A phenylalanine on a glycine-rich loop marks one edge of this site, on a Ktedonobacteraceae protein of the polyketide cyclase / dehydrase and lipid transport family. The helix that follows it, several strands and their connecting loops complete a largely hydrophobic surface.

The target, possibly one domain of the full protein: MKVVKTVLIKRPIEDVFTYVTDMKKVTEWTPASEIRQIGSGPICVGACYWQAGEFFGRRLEFTTEITQYEAPRQFGLKSLTGPVTLETLMLFEPSGENTRVTMTGEGEPGGLFKFARSLVSSMLDKQLDAQLEKLKRRLEQDS

The starting design, a 63-residue minibinder with three helices: MSEFAKKVEKLVELAKKNPDKLPLVILILIDFVEKNSEEIEKDDDLVKEVEKIFEKVLKFVNQ

Here is the predicted structure of the unmutated complex.
């Protein structure tokens, strides 16, 4: 199951990439309220993070691993734990003085119910829209 | 059964009031079903109820 979303952000590519890859700022544009590196070292392929959020009195936790990191062009993540298997890739392209961000999400349900694929697809579609809209707002408001 | 259905209905109502949080409601529902899958799969009535709830959520999302 694959979802692709594209947004234009009116900021230079270096600003956009730096904001997206600053793990201290992940809570500003994603649903996570906590994030912590597992282990130590620089941001790179193979770096792992624990993330959590509390929603409607329920705590969701997941861990991720960086799968692609090529500044300022690519940033990719995959889930290691969590309710679904997710892999995301963000591609960054300059568009004049602006940045075109393309986000691809791929997910598979862990469950045995056949319609879970449709729910995972719908969740990805809505979540990528929401996250990219928040990202655009955060970056364009700090001009 | 009734307890399970009530919890899901409350999550759906919260999602209707907070549509920007709908993906999180879906994720919570999937997490709940996955963590209880062995108990659900042993009871054909629970399986059918979970399927109906997932179909209801999917119809709401596609509106």
């Amino acid at each position: 199951m694959k979802v692709v979303k594209t947004v234009l952000i009116k900021r230079p590519i270096e600003d956009v990439f730096t904001y997206v890859t600053d793990m201290k700022k992940v809570t500003e544009w994603t649903p996570a309220s906590e994030i912590r590196q597992i282990g130590s070292g620089p941001i790179c392929v193979g770096a792992c993070y624990w993330q959590a959020g509390e929603f409607f009195g329920r705590r969701l936790e997941f861990t991720t691993e960086i799968t692609q990191y090529e500044a300022p062009r690519q940033f990719g993540l995959k889930s290691l734990t969590g309710p679904v298997t997710l892999e995301t890739l963000m591609l960054f392209e300059p568009s004049g003085e602006n940045t075109r961000v393309t986000m691809t999400g791929e997910g598979e349900p862990g469950g045995l119910f056949k319609f879970a694929r449709s729910l995972v697809s719908s969740m990805l579609d809505k979540q990528l829209d929401a996250q990219l809209e928040k990202l655009k707002r955060r970056l364009e408001q700090d001009s | 059964m009734s307890e399970f259905a009530k919890k899901v209905e409350k999550l759906v109502e919260l999602a209707k009031k907070n549509p920007d949080k709908l993906p999180l409601v879906i994720l919570i529902l999937i997490d709940f079903v996955e963590k209880n899958s062995e108990e659900i799969e042993k009871d054909d009535d629970l399986v059918k109820e979970v399927e109906k709830i997932f179909e209801k959520v999917l119809k709401f999302v596609n509106q």

All structures and changes in binding described here are computed predictions, not laboratory measurements.

At the start, the binder's second helix crosses target Leu60, Val84 and Met123. Its first helix lies by target Phe56, and its third follows Phe113, Phe115 and Leu119. Each candidate carries changes to the binder and is compared with the reference, the best design so far.

P23Y/N62D leaves predicted binding about the same. Binder Tyr23 keeps the proline's contacts with target Met123 and Gln127 but loses Lys126, while Asp62 turns a marginal contact with target Ser122 into a hydrogen bond. The exchange brings no net benefit, and the starting design remains the reference.

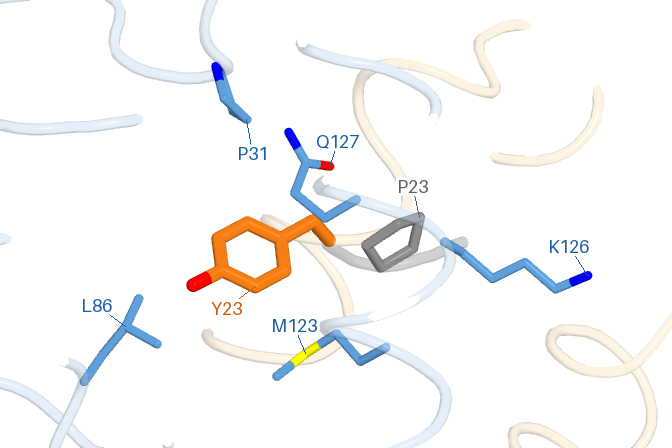
P23Y beside target Pro31, Met123, Lys126 and Gln127, with the old side chain in gray, the new one in orange and target residues in blue. Throughout, dashed lines are the polar contacts of just the one model drawn; only those that persist from model to model count as bonds in the text.

With N18H/V47Y, predicted binding is stronger. In the binder's first loop, Asn18 only grazes target Phe56, whereas histidine meets both Phe55 and Phe56. On the third helix, Tyr47 reaches target Phe115 as well as the valine's partner, Phe113. Both changes bring a ring to a pair of phenylalanines, so either could be responsible, and both are carried forward.

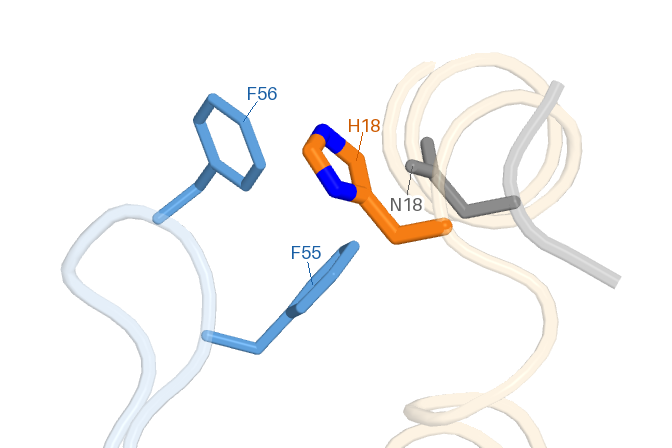
N18H beside target Phe55 and Phe56.

P23Y/V25A gives a predicted gain and becomes the reference. Early in the second helix, binder Tyr23 contacts target Met123 and Gln127, where this reference's proline meets Lys126 and Gln127. Ala25 keeps the valine's contact with target Phe55. Since P23Y made no difference in its earlier pairing, the benefit may come from the smaller alanine, or from tyrosine in its new setting.

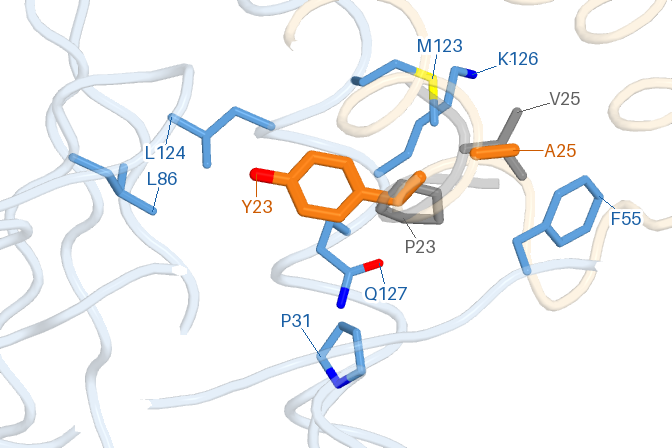
P23Y/V25A with target Pro31, Phe55, Met123 and Gln127.

L24K/V33F is strongly disfavored by the calculation. In the reference, binder Leu24 rests against target Gly53, Glu54 and Leu60, and Val33 against Phe113 and Phe115. The candidate cannot be placed reliably, so there are no new contacts to read. Burying a charge against the strands could be costly, as could crowding the phenylalanines with another ring.

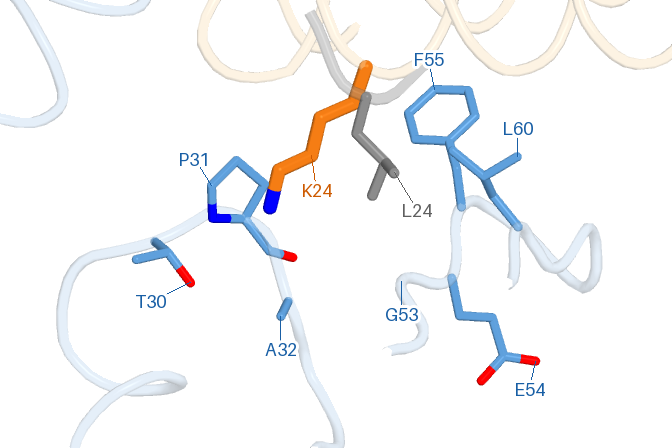
L24K laid onto the earlier design's pose, near target Pro31, Gly53, Glu54 and Leu60.

L24Q/I40W brings a large predicted loss, again without a dependable binding mode. Glutamine replaces the same strand-facing leucine, and tryptophan replaces a second-helix isoleucine that touches target Phe113. Two polar replacements suggest that binder position 24 needs a hydrophobic side chain, although each comes with a bulky second change.

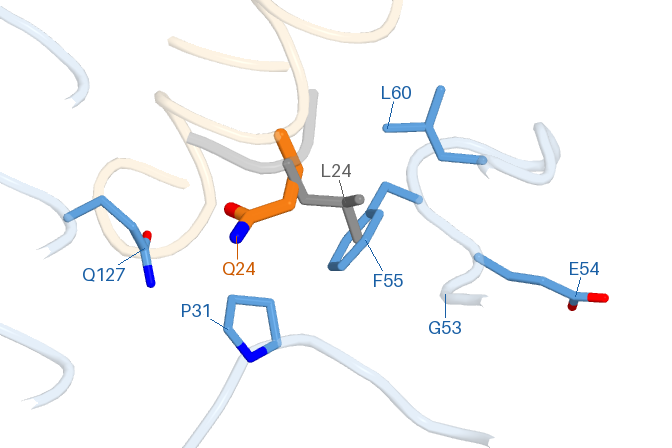
L24Q among target Gly53, Glu54, Phe55 and Leu60.

Predicted binding is weaker for K21L/L58Y. Binder Leu21, in the first loop, still touches target Phe55, and Tyr58, on the third helix, still meets Ser118 and Leu119. Elsewhere, binder Leu27 loses target Val84 and Glu34 loses Phe113, but the contacts of the changed residues do not explain the result.

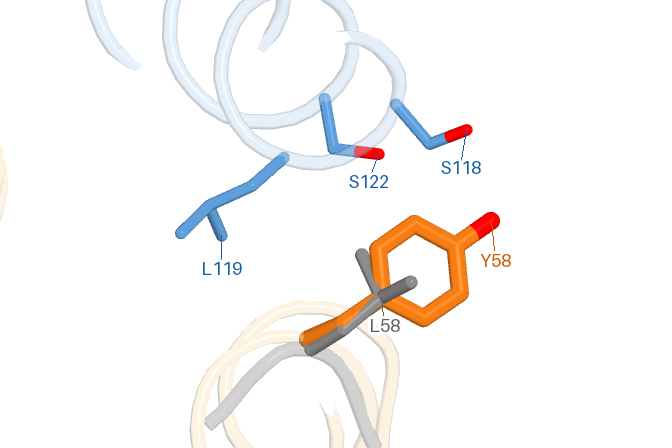
L58Y beside target Ser118, Leu119 and Ser122.

The calculation disfavors I28M/D31G. Midway along the second helix, binder Met28 keeps the isoleucine's target partners, Phe55, Arg58 and Leu60, and adds Arg59. Gly31 gives up the aspartate's contact with target Leu60 and scarcely reaches Pro83. Glycine removes surface and tends to destabilize helices, which may outweigh methionine's longer reach.

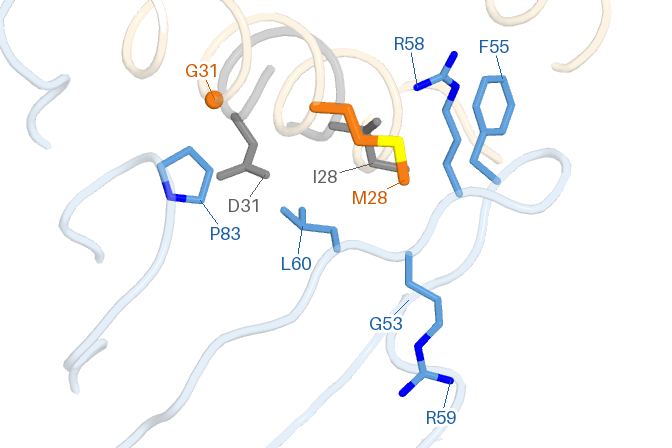
I28M/D31G with target Phe55, Arg58, Arg59, Leu60 and Pro83.

For I30Q/F54I, predicted binding is much weaker. Binder Gln30 leaves the isoleucine's partner, target Ala116, for Pro83, Val84 and a hydrogen bond to the Gly110 backbone. On the third helix, Ile54 keeps target Phe115 and Leu119 but also loses Ala116. The whole binder shifts, suggesting that the new hydrogen bond is a poor substitute for hydrophobic packing against the target helix.

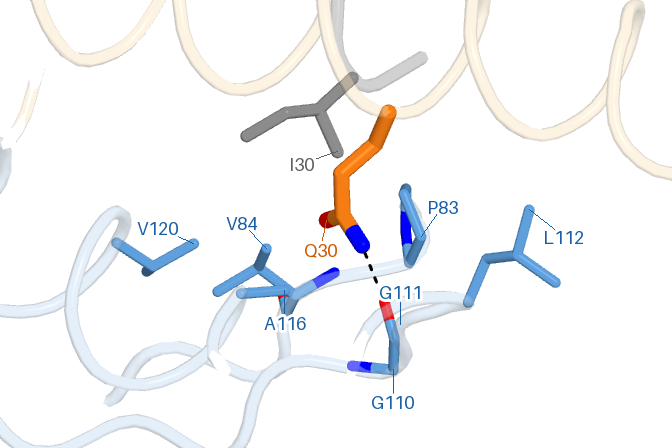
I30Q near target Pro83, Val84, Gly110 and Ala116.

I28L/F54M produces a large predicted loss. Binder Leu28 holds target Arg58 and Leu60 but loses Phe55, and Met54 holds Phe115 and Leu119 but loses Ala116. Both changes preserve hydrophobicity, so shape probably matters. Both replacements of binder Phe54 lose the same contact, which points to a role for its ring without proving one.

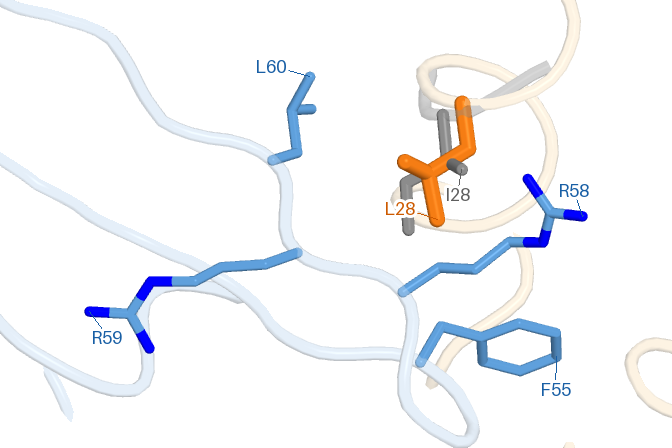
I28L beside target Phe55, Arg58 and Leu60.

L14Y/Y23M weakens predicted binding. On the first helix, binder Tyr14 meets target Phe55 and Phe56 just as leucine does, while Met23 keeps Met123 and Gln127 and adds Pro31. Nearby, binder Leu11 loses target Arg58 and His18 loses Phe56, so the larger residue at 14 may displace its neighbors. Losing the ring at 23 could also contribute.

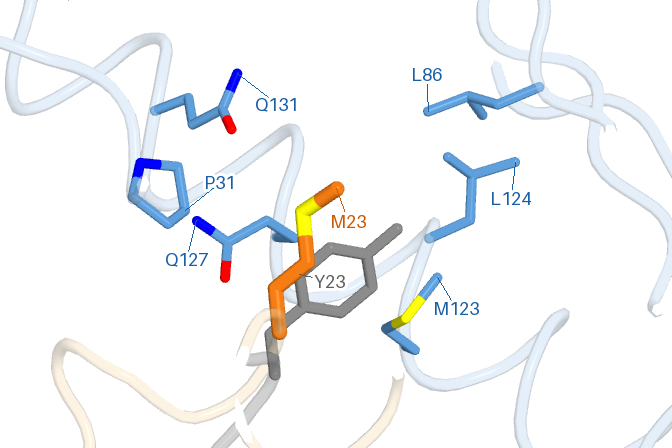
Y23M among target Pro31, Leu86, Met123 and Gln127.

L24W/V57A produces a large predicted gain and becomes the reference. Binder Trp24 keeps the leucine's contacts with target Gly53 and Leu60, trades Glu54 for Ala52 and Phe62, and hydrogen-bonds to the Pro31 backbone. An indole offers a broad hydrophobic face and one hydrogen-bond donor, a combination that lysine and glutamine lack. On the third helix, Ala57 simply retains target Leu119. Tryptophan is thus the likelier cause, though it is not tested alone.

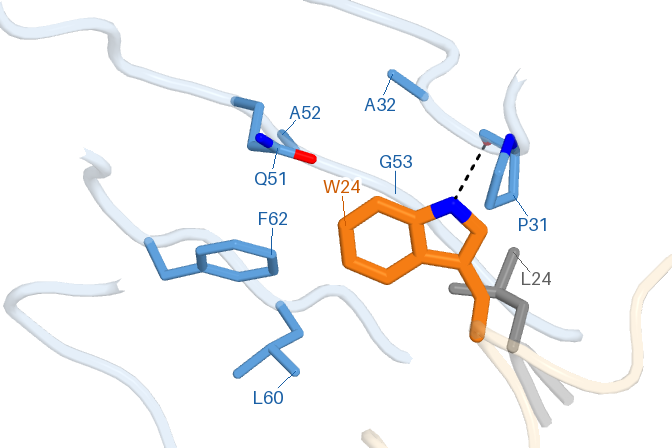
L24W with target Pro31, Ala52, Gly53, Leu60 and Phe62.

H18I/L27Y is heavily disfavored by the calculation. In the reference, binder His18 touches target Phe56, and Leu27 sits centrally among Leu60, Val84 and Met123. Tyrosine may be too large or too polar for that spot, but no trustworthy complex emerges to show it, and the loss of histidine may also matter.

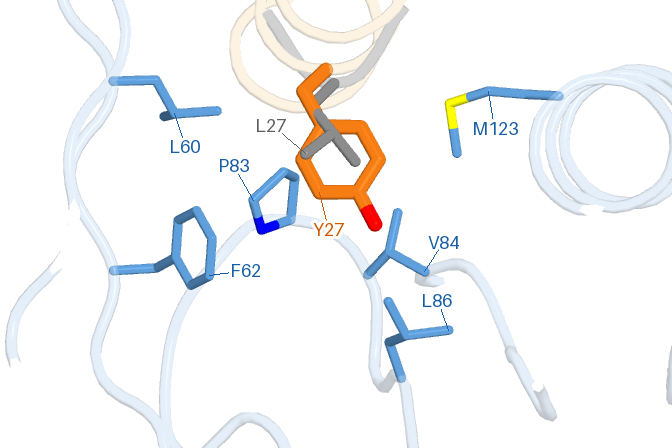
L27Y among target Leu60, Phe62, Val84 and Met123.

With Y23N/A25M, predicted binding is far weaker. Binder Tyr23 now spans target Pro31, Leu86, Met123 and Gln127; asparagine hydrogen-bonds to Gln127 but gives up Pro31 and Leu86. Met25, despite its size, only brushes target Phe55, which alanine contacts well. The pattern fits a preference for a large ring at 23 and a small residue at 25.

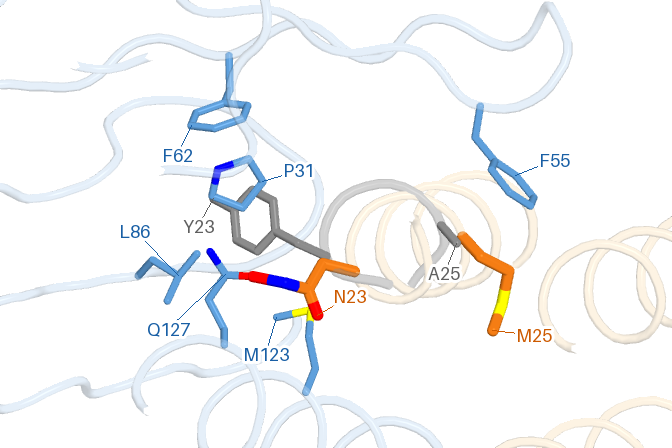
Y23N/A25M with target Pro31, Phe55, Leu86, Met123 and Gln127.

L22V/E51D comes out as a predicted loss. Binder residue 22, on the second helix, hardly reaches target Met123 in either form, and Asp51, on the third, keeps the glutamate's contact with Phe115. Any explanation is indirect: binder Tyr23 loses target Leu86, and Ser37 and Glu41 lose Phe113.

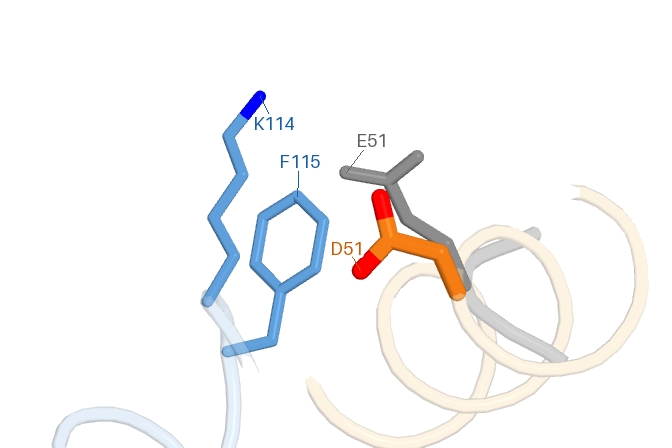
E51D beside target Lys114 and Phe115.

The calculation strongly disfavors K7G/L27P. Binder position 7, on the first helix, has no persistent target contact before or after. Pro27 keeps target Leu60 and picks up Pro83, but abandons Val84 and Met123. Proline probably distorts the central helix while removing the leucine's packing, and glycine may loosen the first helix too.

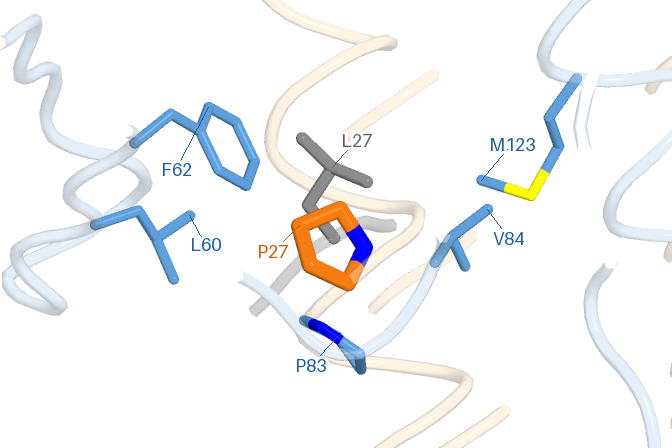
L27P near target Leu60, Pro83, Val84 and Met123.

F32I/L58V makes no appreciable difference to predicted binding and is not kept. Binder Ile32, on the second helix, preserves the contact with target Arg58, and Val58 preserves those with Ser118 and Leu119. Smaller hydrophobic residues appear adequate at both positions.

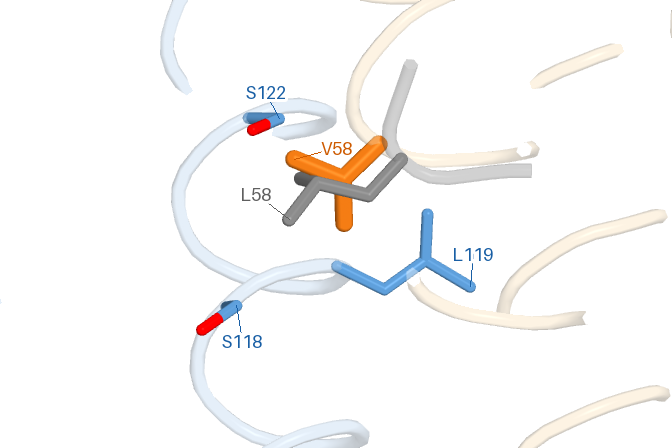
L58V beside target Ser118, Leu119 and Ser122.

E34R/Y47I is about neutral in the calculation, so the reference stands. On the second helix, binder Arg34 trades the glutamate's hydrogen bond to the target Gly111 backbone for contact with Pro83. Ile47 keeps target Phe113 but loses Phe115. Binder Glu51 may compensate, as it gains target Phe113 and a hydrogen bond to the Lys114 backbone.

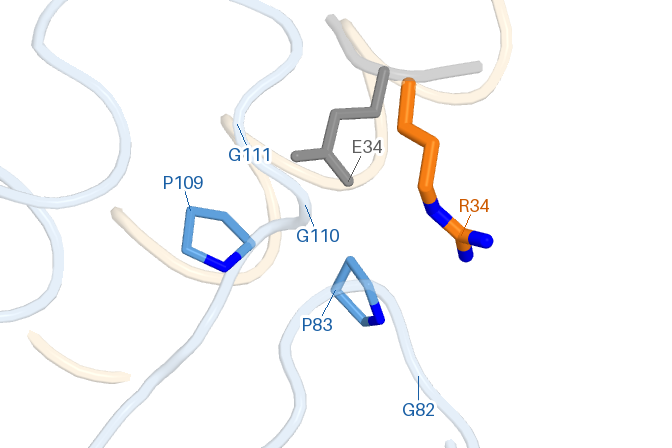
E34R near target Pro83, Gly110 and Gly111.

I30V/D31E is favored by the calculation, and both changes are carried forward. Binder Val30 keeps target Ala116 but loses Val84, and Glu31 keeps Pro83 but loses Leu60. The benefit may arise a turn further along, where binder Glu34 moves from target Gly111 to lie against Leu112 and Phe113, hydrogen-bonding to the latter's backbone. Either change could allow that adjustment.

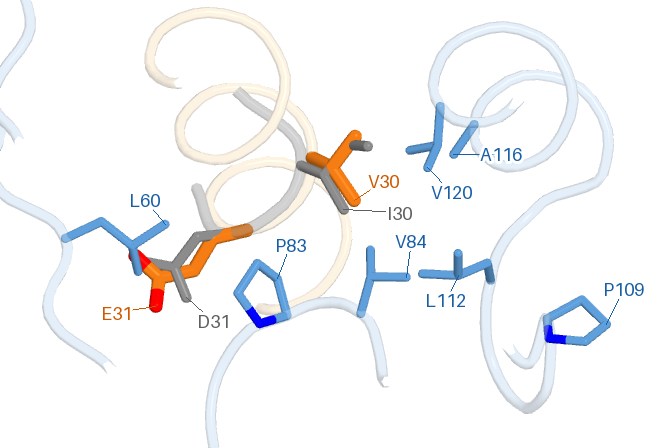
I30V/D31E with target Leu60, Pro83, Val84 and Ala116.

E34K/N62D makes predicted binding much weaker. Binder Lys34 leaves target Leu112 and Phe113 for Gly110 and a hydrogen bond to the Pro83 backbone, while Asp62 keeps the asparagine's bond to Ser122. N62D was tolerated earlier, so suspicion falls on the lysine. Arginine was also tolerated at 34, before the glutamate had gained its bond to target Phe113, so losing that arrangement is a likelier cause than positive charge alone.

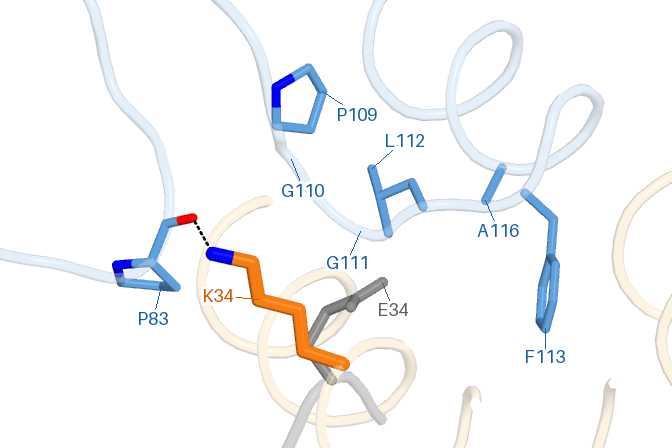
E34K near target Pro83, Gly110, Leu112 and Phe113.

The best design overall carries N18H/P23Y/L24W/V25A/I30V/D31E/V47Y/V57A, and its predicted binding is far stronger than that of the start, with a confidently modelled interface.

Its sequence: MSEFAKKVEKLVELAKKHPDKLYWAILILVEFVEKNSEEIEKDDDLYKEVEKIFEKALKFVNQ

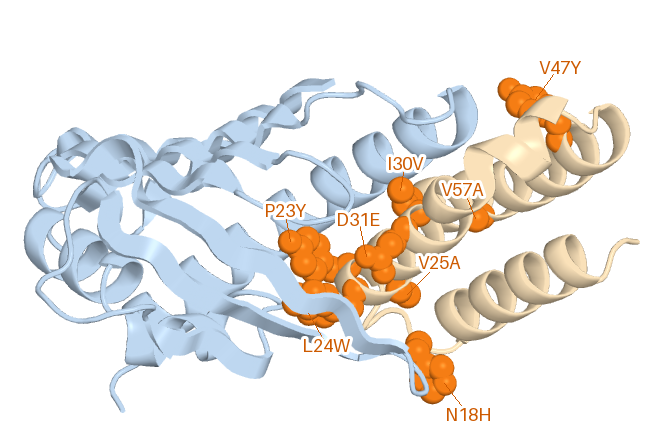
The final complex, with the target in pale blue, the binder in pale orange and side chains that differ from the start as orange spheres.

The predictions favor a binder whose second helix carries the interface with closely fitted hydrophobic side chains, although paired changes make each positional preference an inference. The strongest case is for tryptophan at 24, lying against target Ala52, Gly53, Leu60 and Phe62 and bonding to the Pro31 backbone. Around it, the favored pattern is tyrosine at 23 against target Met123 and Gln127, a small residue at 25, leucine at 27 among target Leu60, Val84 and Met123, and isoleucine at 28 against Phe55 and Arg58. Further along, valine at 30 and glutamate at 31 accompany a glutamate at 34 that engages the target Phe113 backbone.

On the flanks, the predictions favor rings against the target's phenylalanines: binder His18 by Phe55 and Phe56, binder Phe54 by Phe115 and its helical neighbors, and binder Tyr47 by Phe113, though isoleucine is tolerated there. Positions 32 and 58 accept smaller hydrophobic residues. The calculations argue against flexible polar side chains at 24 or 30, tyrosine or proline at 27, glycine at 31, lysine at 34 and removal of the rings at 23 or 54. A new hydrogen bond is not expected to help when it costs the hydrophobic fit around it.